# Fitting an antibody to the formate dehydrogenase delta subunit

How can a binder match a surface where acids, bases and aromatic rings lie side by side? Covering the rings removes them from water, which is usually favorable, but covering the neighboring charges is costly unless each finds a partner. A largely helical site on the delta subunit of formate dehydrogenase from Neptunomonas poses this problem.

The target sequence, possibly one domain of the protein: MSHSQLDQLIIMANQIADNNHLDTDAESVEFIATHIKKFWARSMKEELIAYAKEGGDKLNVLATQAVMVLSEQYTSRST

The starting binder, an antibody Fv with heavy and light chains: VH: QVQLVQSGAEVKKPGASVKVSCKASGYTFTIRLTHWVRQAPGQGLEWMGYIEVYEGIIKYNEKFKGKATMTSDTSASTAYMELSSLRSDDTAVYYCAREGKSGQPNDYWGQGTTVTVSS VL: DIVMTQSPSTLSASVGDRVTITCKASQSVYDELAWYQQKPGKAPKLLISDATTLLSGVPSRFSGSGSGTEFTLTISSLQPDDFATYFCQQDYDLPYTFGQGTKLEIK

A model of the two together, with the target as the first chain:
């Protein structure tokens, strides 16, 4: 079952958020979103965005906010 | 409020070096990537690389590895690009640019620094 | 490297015209395509991100479309301020690459 890949993406996103606290939450969210955008494969980003849109219960607050910022850039469902 | 101010034009001889500065203001310098782009006279734009200051990540276009060295001074909110062993085909306008929010394309650009290499 | 090819290289048009500039990528860049405007002696200005998203402050007569390998920039009713050179850029894969530019001239 591929749930282990999604579980790893969640862990990675939470670790990025937990290890990179900047002066404000807004700055932290921006950093996390930028890091994921720049360094994750497209399929990883799409999978995590889909998870967050369906509830994303295992993502911490900052990681959730960052992933939702990215989802706005990937708003098209079929393009 | 967002502004990138570059150092002034340079005239250099072949074999010399030049260091271009790019002072940022109006945003958190360390979070946004700073890109460098060149434009030779009458030519298009060419991406040279970016620096991400917070994690210390630098990516070069392979074409410019060994030619360009990107650095920064966080306390001055300033990015630098040094070009070494200058040749006449290094003559160009060099731009710094701020990466857009959350990894989007470059939304603010410096005014450009003209580097002229002539014997 | 992903090659970005723009057409036409030069376009002559009159104020009020509808103009279209095309950008082709040598492989899919999905929607990771930007459009810039550059006037002589000035830095490029970002117009459109993610193929279709108009930046704040950019006039609504500009629009972008396309995905994958083929993209267009459209100006619905050309204004005097729009005579410039336009560049596409992919930011999908390193090194990021620009198209060669399209110079839009007054007819």
């Amino acid at each position: 079952m591929s749930h282990s890949q999604l579980d790893q993406l969640i862990i990675m996103a939470n670790q990025i958020a937990d290890n990179n606290h900047l002066d404000t939450d807004a700055e932290s969210v921006e950093f996390i979103a930028t890091h994921i955008k720049k360094f994750w494969a497209r399929s990883m980003k799409e999978e995590l965005i889909a998870y967050a849109k369906e509830g994303g219960d295992k993502l911490n607050v900052l990681a959730t906010q960052a992933v939702m910022v990215l989802s706005e850039q990937y708003t098209s469902r079929s393009t | 409020q967002v502004q990138l101010v570059q150092s002034g034009a340079e005239v250099k001889k072949p074999g010399a070096s030049v260091k271009v500065s790019c002072k940022a203001s109006g945003y958190t310098f360390t979070i946004r990537l700073t890109h460098w782009v060149r434009q030779a006279p009458g030519q298009g734009l060419e991406w040279m690389g970016y620096i991400e200051v917070y994690e210390g990540i630098i990516k070069y276009n392979e074409k410019f590895k060994g030619k360009a060295t990107m650095t920064s001074d966080t306390s001055a909110s300033t990015a630098y690009m040094e070009l070494s062993s200058l040749r006449s085909d290094d003559t160009a306008v060099y731009y710094c640019a701020r990466e857009g929010k959350s990894g989007q394309p470059n939304d603010y650009w410096g005014q450009g620094t003209t580097v002229t290499v002539s014997s | 490297d992903i090659v970005m090819t723009q057409s036409p290289s030069t376009l002559s048009a009159s104020v009020g015209d509808r103009v279209t500039i095309t950008c082709k990528a040598s492989q899919s860049v999905y929607d990771e395509l930007a459009w810039y405007q550059q006037k002589p002696g000035k830095a490029p200005k970002l117009l459109i991100s993610d193929a279709t998203t108009l930046l704040s402050g950019v006039p609504s007569r500009f629009s972008g479309s396309g995905s994958g390998t083929e993209f267009t920039l459209t100006i619905s009713s050309l204004q005097p301020d729009d005579f410039a050179t336009y560049f596409c850029q992919q930011d999908y894969d390193l090194p990021y690459t620009f198209g060669q530019g399209t110079k839009l001239e007054i007819k």

All structures and outcomes here come from a computational model, so they are plausible predictions that no experiment has checked. Numbering is sequential along each chain and follows no antibody scheme. Binder residues are marked heavy or light, and each mutant is compared with the baseline, the best design up to that point.

## 1. What does heavy G103T do?

This mutant is expected to be a far weaker binder, so the baseline stays. Heavy Gly103, in CDR-H3, makes a backbone hydrogen bond to target Lys37. The threonine version cannot be placed reliably on the target, leaving its contacts unknown. The loop may need glycine's small size or its unusual backbone freedom.

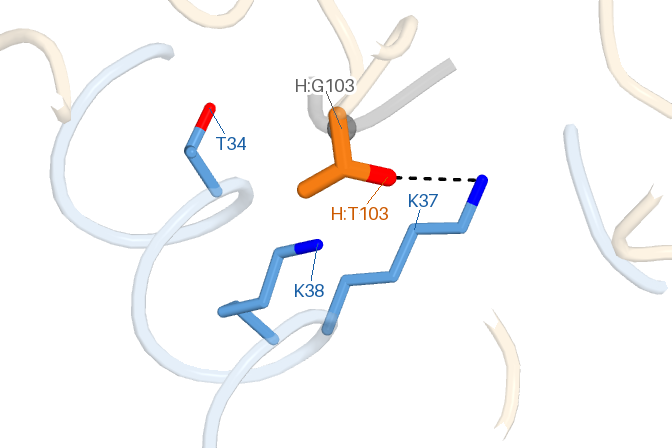
Heavy G103T near target Thr34, Lys37 and Lys38, with the old residue in gray, the new one in orange and the target's residues in blue. Dashes in these pictures mark polar contacts in a single prediction; the text goes by what most predictions agree on, which may be fewer bonds.

## 2. How does heavy Q104R fare?

It is predicted to bind more tightly and becomes the baseline. Glutamine and arginine at this CDR-H3 position both rest against target Gln73, so the contacts do not explain the gain. Attraction to nearby target Glu72 is one possibility.

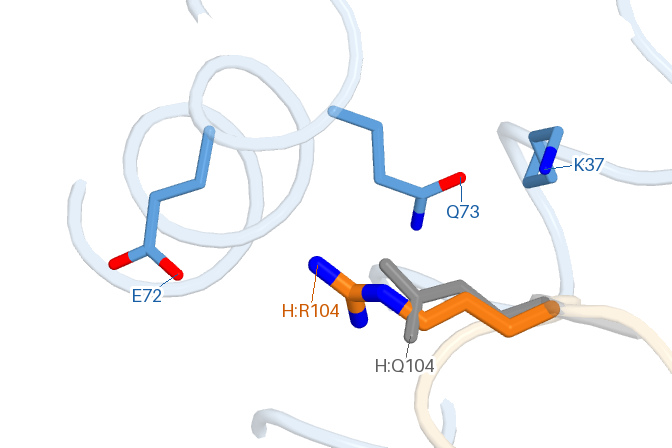
Heavy Q104R beside target Lys37, Glu72 and Gln73.

## 3. What follows from heavy E55N?

Predicted binding is about the same, and the replacement is not kept. Heavy Glu55, in CDR-H2, lies against target Phe31 and hydrogen-bonds to target His35. Asparagine bonds to target Asn20 instead, while heavy Glu52 picks up contact with target Phe31. The exchange appears roughly even.

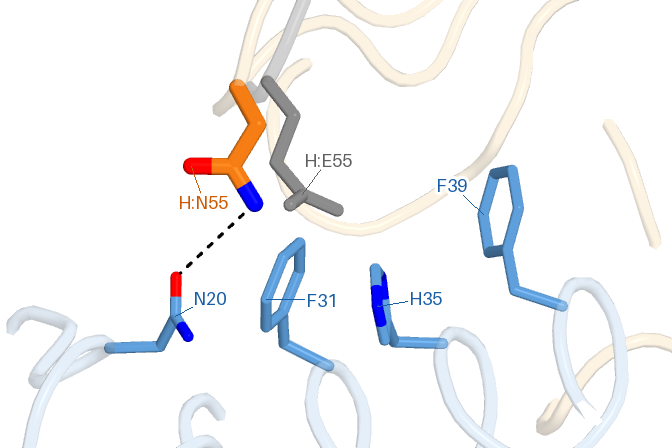
Heavy E55N with target Asn20, Phe31, His35 and Phe39.

## 4. What happens with heavy Y50F/light Y92F?

Removing both hydroxyls leaves predicted binding essentially unchanged, and the baseline stands. Heavy position 50, in CDR-H2, shifts its contact from target Lys38 to Phe39. Light position 92, in CDR-L3, largely lets go of target Arg42.

Elsewhere, heavy Glu55 switches its hydrogen bond from target His35 to Asn20, heavy Tyr54 bonds to the backbone of target His21, and heavy Glu52 meets target Phe31, while heavy Ile31 leaves target Leu22. These gains and losses may cancel.

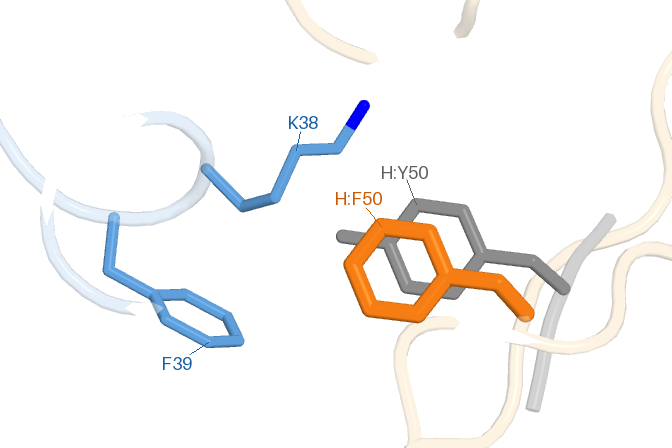
Heavy Y50F next to target Lys38 and Phe39.

## 5. How does heavy K101S/S102A compare?

The pair is predicted to strengthen binding, and both CDR-H3 replacements join the baseline. Heavy Lys101 only grazes target Glu30 and Gln73, whereas serine there hydrogen-bonds to Glu30. Heavy Ala102 gives up a side-chain bond to that glutamate but retains the backbone bonds to both target residues.

Heavy Arg104 also gains a salt bridge to target Glu72, and heavy Thr28 and Arg32 settle against target Glu27 and Glu30, respectively. The loop may sit better overall, though neither replacement can be credited alone.

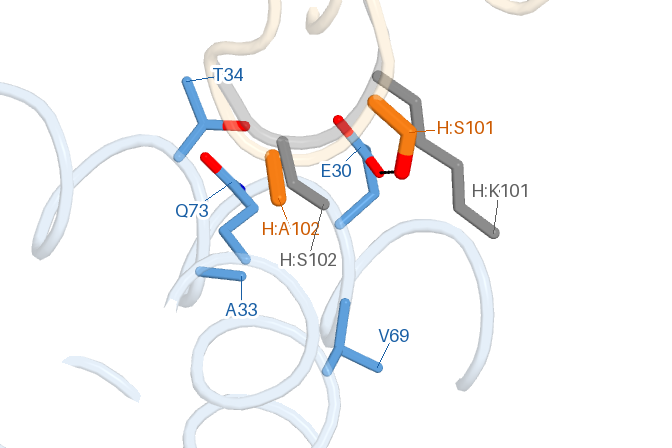
Heavy K101S/S102A among target Glu30, Ala33, Thr34, Val69 and Gln73.

## 6. What is the effect of heavy R32E?

The mutant is predicted to bind far more weakly and is set aside. Heavy Arg32, in CDR-H1, lies along target Glu30 and forms a salt bridge with it. No dependable arrangement emerges for the mutant complex, but reversing the charge probably turns an attraction into a repulsion.

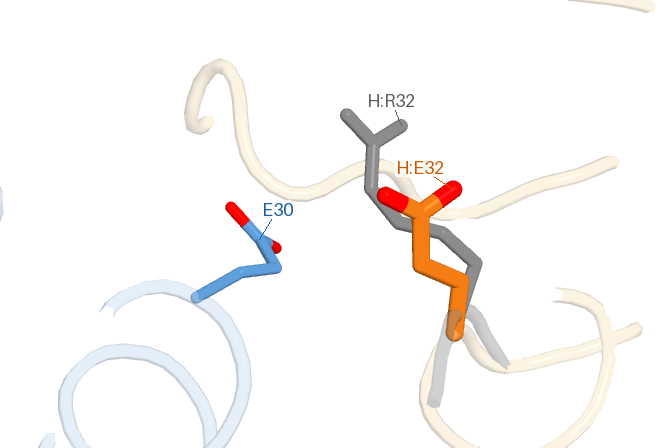
Heavy R32E, laid onto the baseline's pose, near target Glu30.

## 7. Does heavy Y54R change binding?

Little change is predicted, so tyrosine stays. At this CDR-H2 position, both side chains hydrogen-bond to target Asn20 and lie against target Leu22 and Phe31. Arginine's long stem and polar tip seem able to stand in for the ring and hydroxyl. Nearby, heavy Glu52 gains contact with target Phe31 as heavy Ile31 loses target Leu22.

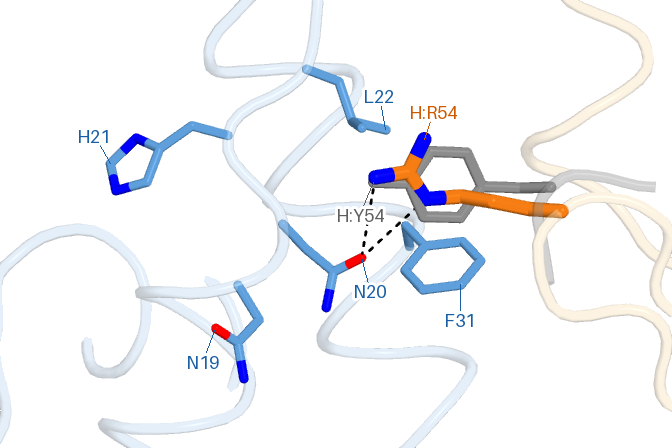
Heavy Y54R with target Asn19, Asn20, His21, Leu22 and Phe31.

## 8. What about heavy E55L?

It is expected to be a comparable binder and is not adopted. Leucine preserves the contact with target Phe31 but cannot hydrogen-bond to target His35, which suggests that this bond is dispensable. Heavy Arg32 also loses its close packing with target Glu30, and light Glu32 its salt bridge to target Lys37, at no evident net cost.

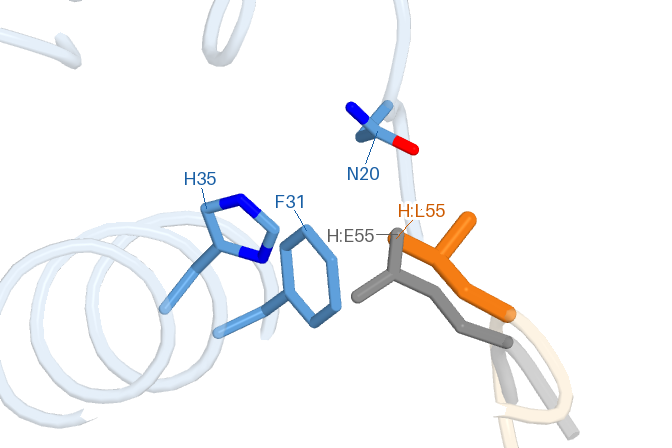
Heavy E55L beside target Asn20, Phe31 and His35.

## 9. Where does heavy Y50R lead?

This replacement is predicted to weaken binding greatly, and the baseline holds. Heavy Tyr50 offers target Lys38 an uncharged surface to lie against. Arginine still touches the lysine but brings two positive charges together, a likely source of the penalty. Heavy Glu55 also loses target Phe31 and His35, and the salt bridge from light Glu32 to target Lys37 disappears.

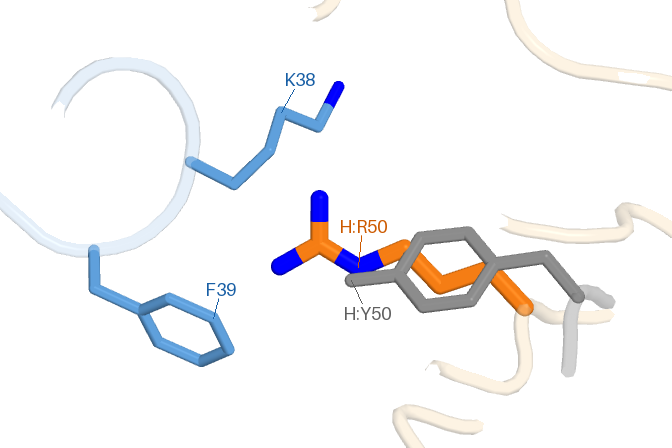
Heavy Y50R next to target Lys38 and Phe39.

## 10. What comes of heavy R32T/Y54E?

A far weaker binder is expected, and neither replacement is kept. In the baseline, heavy Arg32 pairs with target Glu30, and heavy Tyr54 meets target Asn20, Leu22 and Phe31. The mutant's placement is too uncertain to read contacts from. Threonine cannot form the salt bridge, and glutamate would put a charge against a hydrophobic patch, so either or both could be responsible.

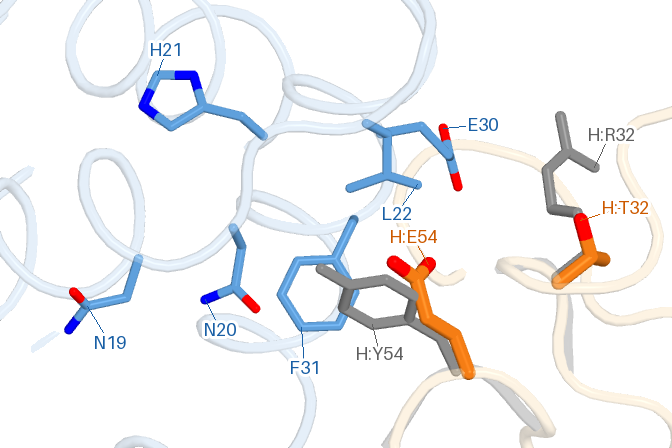
Heavy R32T/Y54E, laid onto the baseline's pose, near target Asn20, Leu22, Glu30 and Phe31.

## 11. How does heavy E55Q/R104G turn out?

It is predicted to bind more weakly and is dropped. Heavy Gln55 keeps the contact with target Phe31 without the bond to His35. Heavy Gly104 loses the salt bridge to target Glu72 and only brushes Lys37 and Gln73, although heavy Ser101 gains a backbone bond to target Gln73. Since other neutral residues are tolerated at heavy position 55, losing the arginine is the likelier cause, but this mutant does not isolate it.

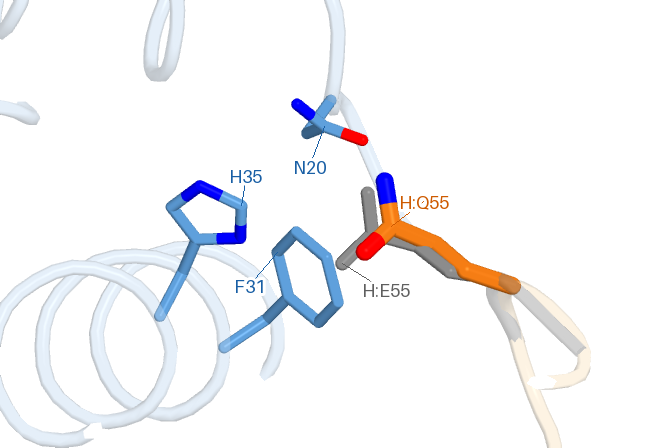
Heavy E55Q with target Asn20, Phe31 and His35.

## 12. What does light T53H do?

Predicted binding stays about level, and the baseline is unchanged. Light Thr53, in CDR-L2, has no consistent contact with the target, and histidine only just reaches target Glu72. The position seems too peripheral for this exchange to matter.

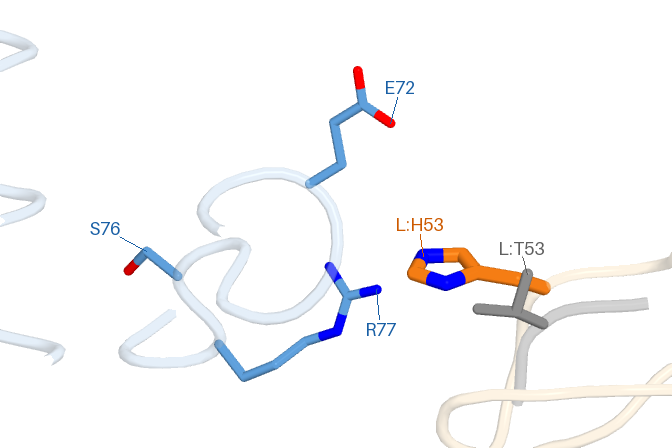
Light T53H near target Glu72, Ser76 and Arg77.

## 13. How does light Y96W fare?

Tryptophan is predicted to weaken binding, so tyrosine remains. Light Tyr96, in CDR-L3, hydrogen-bonds to target Lys38, while the larger ring scarcely meets it. Tryptophan has no side-chain oxygen to accept a bond from the lysine's charged tip, which probably explains the loss.

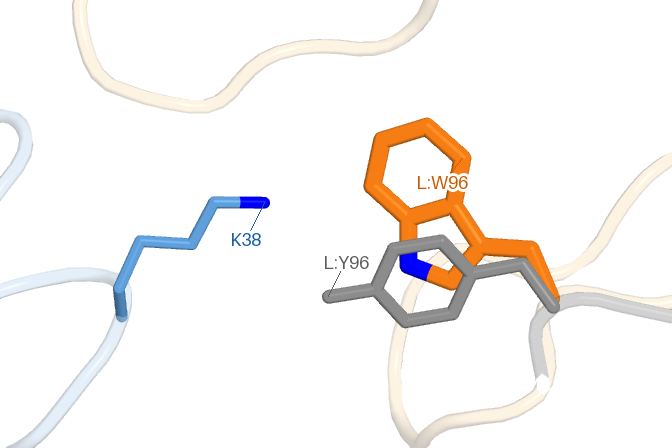
Light Y96W beside target Lys38.

## 14. What happens with heavy E52F?

The mutant is expected to be a stronger binder and becomes the baseline. Heavy Glu52, in CDR-H2, makes only glancing contact with target Phe31. Phenylalanine nestles against target Phe31, Thr34 and Phe39, and heavy Glu55 adds close contact with target His35. A nonpolar ring plausibly suits this aromatic patch better than a carboxylate that is costly to remove from water.

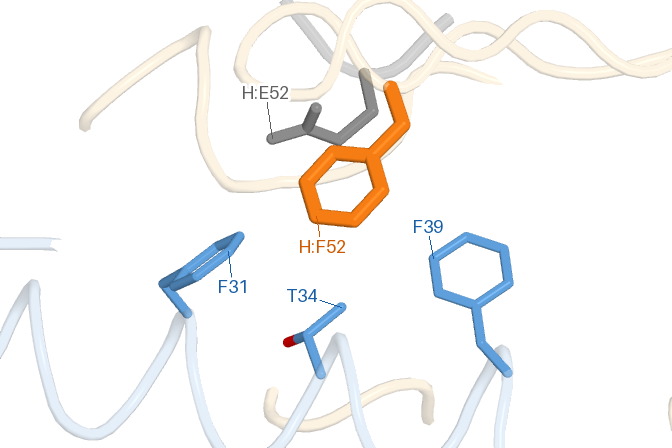
Heavy E52F among target Phe31, Thr34 and Phe39.

## 15. Does heavy R32D change binding?

It is predicted to weaken binding sharply and is not carried forward. Aspartate removes the salt bridge and sets a negative charge close to target Glu30. New contacts, from heavy Ile31 to target Phe31 and a salt bridge from light Asp31 to target Arg42, do not compensate. Together with heavy R32E, this points to a need for the positive partner here.

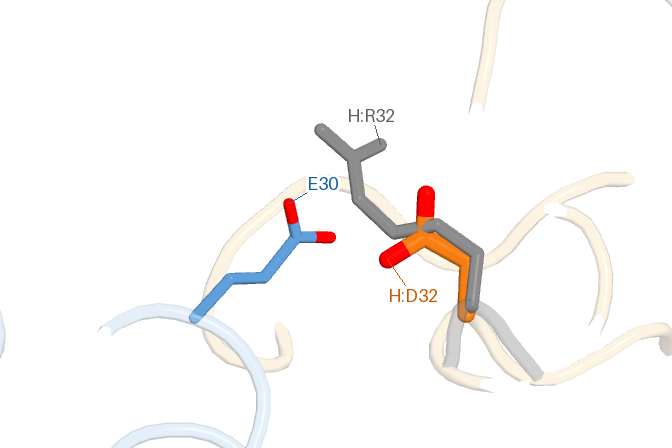
Heavy R32D next to target Glu30.

## 16. What is the effect of heavy Y54F?

No appreciable change in binding is predicted, and the baseline keeps tyrosine. Phenylalanine loses the hydrogen bond to target Asn20 but still rests against Asn20, Leu22 and Phe31. Covering this part of the target appears to matter more than the hydroxyl does.

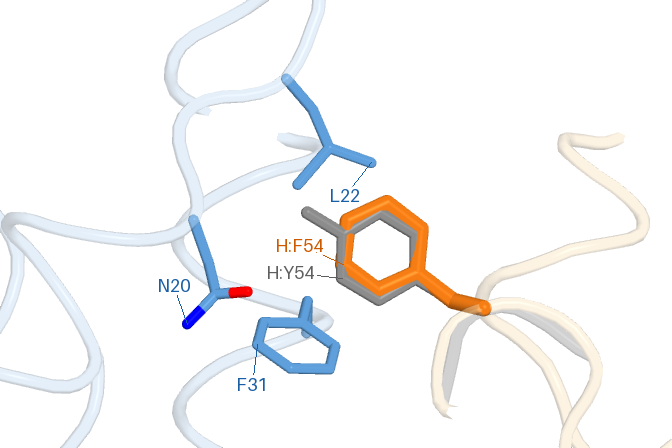
Heavy Y54F with target Asn20, Leu22 and Phe31.

## 17. How does heavy E99L/light D50Y compare?

This mutant is predicted to bind more weakly and is set aside. Heavy Leu99, in CDR-H3, still touches target Lys38 but lacks glutamate's salt bridge. In CDR-L2, light Tyr50 trades aspartate's salt bridge with target Arg77 for contact with target Lys37 and Gln73, including a hydrogen bond to the latter.

Also lost are the contacts of heavy Tyr50 with target Lys38 and heavy Phe52 with target Thr34, and the backbone bond from heavy Gly103 to target Lys37. The new packing probably cannot repay the missing charge pairs, though each replacement's share is unknown.

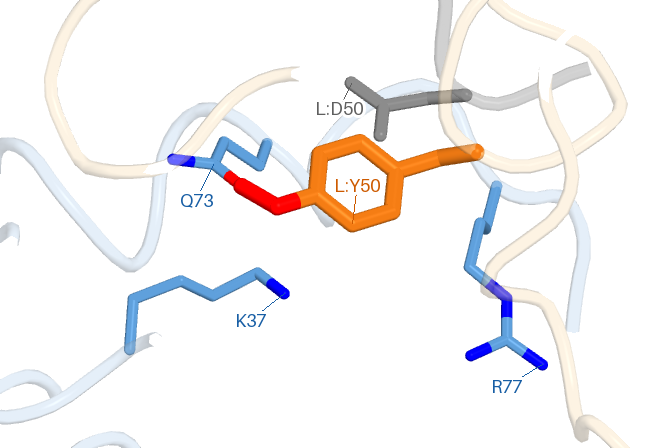
Light D50Y near target Lys37, Gln73 and Arg77.

## 18. What follows from heavy A102Y?

The mutant is expected to bind about as tightly as the baseline, so alanine stays. Tyrosine retains the backbone bonds to target Glu30 and Gln73 and spreads over target Val29, Glu30, Ala33 and Val69, while light Asp50 reaches target Gln73. However, heavy Ser101 loses its bond to target Glu30 and light Asp31 leaves target Arg77, which may offset the added surface.

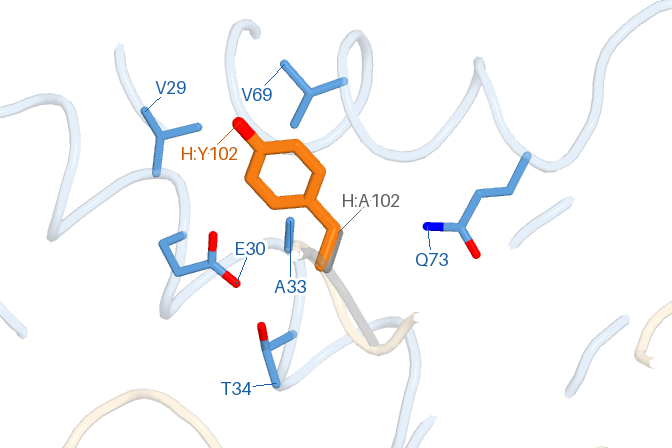
Heavy A102Y among target Val29, Glu30, Ala33, Thr34, Val69 and Gln73.

## Which design comes out best?

The best design carries heavy E52F/K101S/S102A/Q104R with the light chain unchanged. It is predicted to bind far more tightly than the starting antibody, and its interface is modelled with confidence.

Its sequence: VH: QVQLVQSGAEVKKPGASVKVSCKASGYTFTIRLTHWVRQAPGQGLEWMGYIFVYEGIIKYNEKFKGKATMTSDTSASTAYMELSSLRSDDTAVYYCAREGSAGRPNDYWGQGTTVTVSS VL: DIVMTQSPSTLSASVGDRVTITCKASQSVYDELAWYQQKPGKAPKLLISDATTLLSGVPSRFSGSGSGTEFTLTISSLQPDDFATYFCQQDYDLPYTFGQGTKLEIK

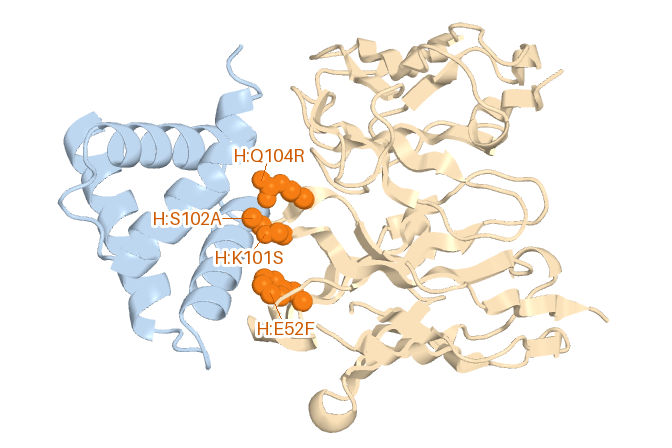
The whole final complex, with the target in pale blue, the binder in pale orange and the side chains that differ from the start as orange spheres.

## What does this target want from a binder?

The predictions favor matching each target charge locally. Heavy Arg32 and Arg104 pair with target Glu30 and Glu72, while heavy Glu99, light Glu32 and light Asp50 meet target Lys38, Arg42 and Arg77, respectively. Target Lys38 is further served by an uncharged ring at heavy position 50 and a hydrogen-bond acceptor at light position 96.

On the target's nonpolar patch of Leu22, Phe31 and Phe39, they favor phenylalanine at heavy position 52 and a ring or long side chain, such as arginine's, at heavy position 54. In CDR-H3, they favor heavy Ser101 and Ala102 together, with Gly103 preserved. Heavy positions 55 and 102 and light position 53 tolerate some variety.

The predictions argue against an acid facing target Glu30, a base beside target Lys38, threonine in place of heavy Gly103, and giving up salt bridges for extra packing.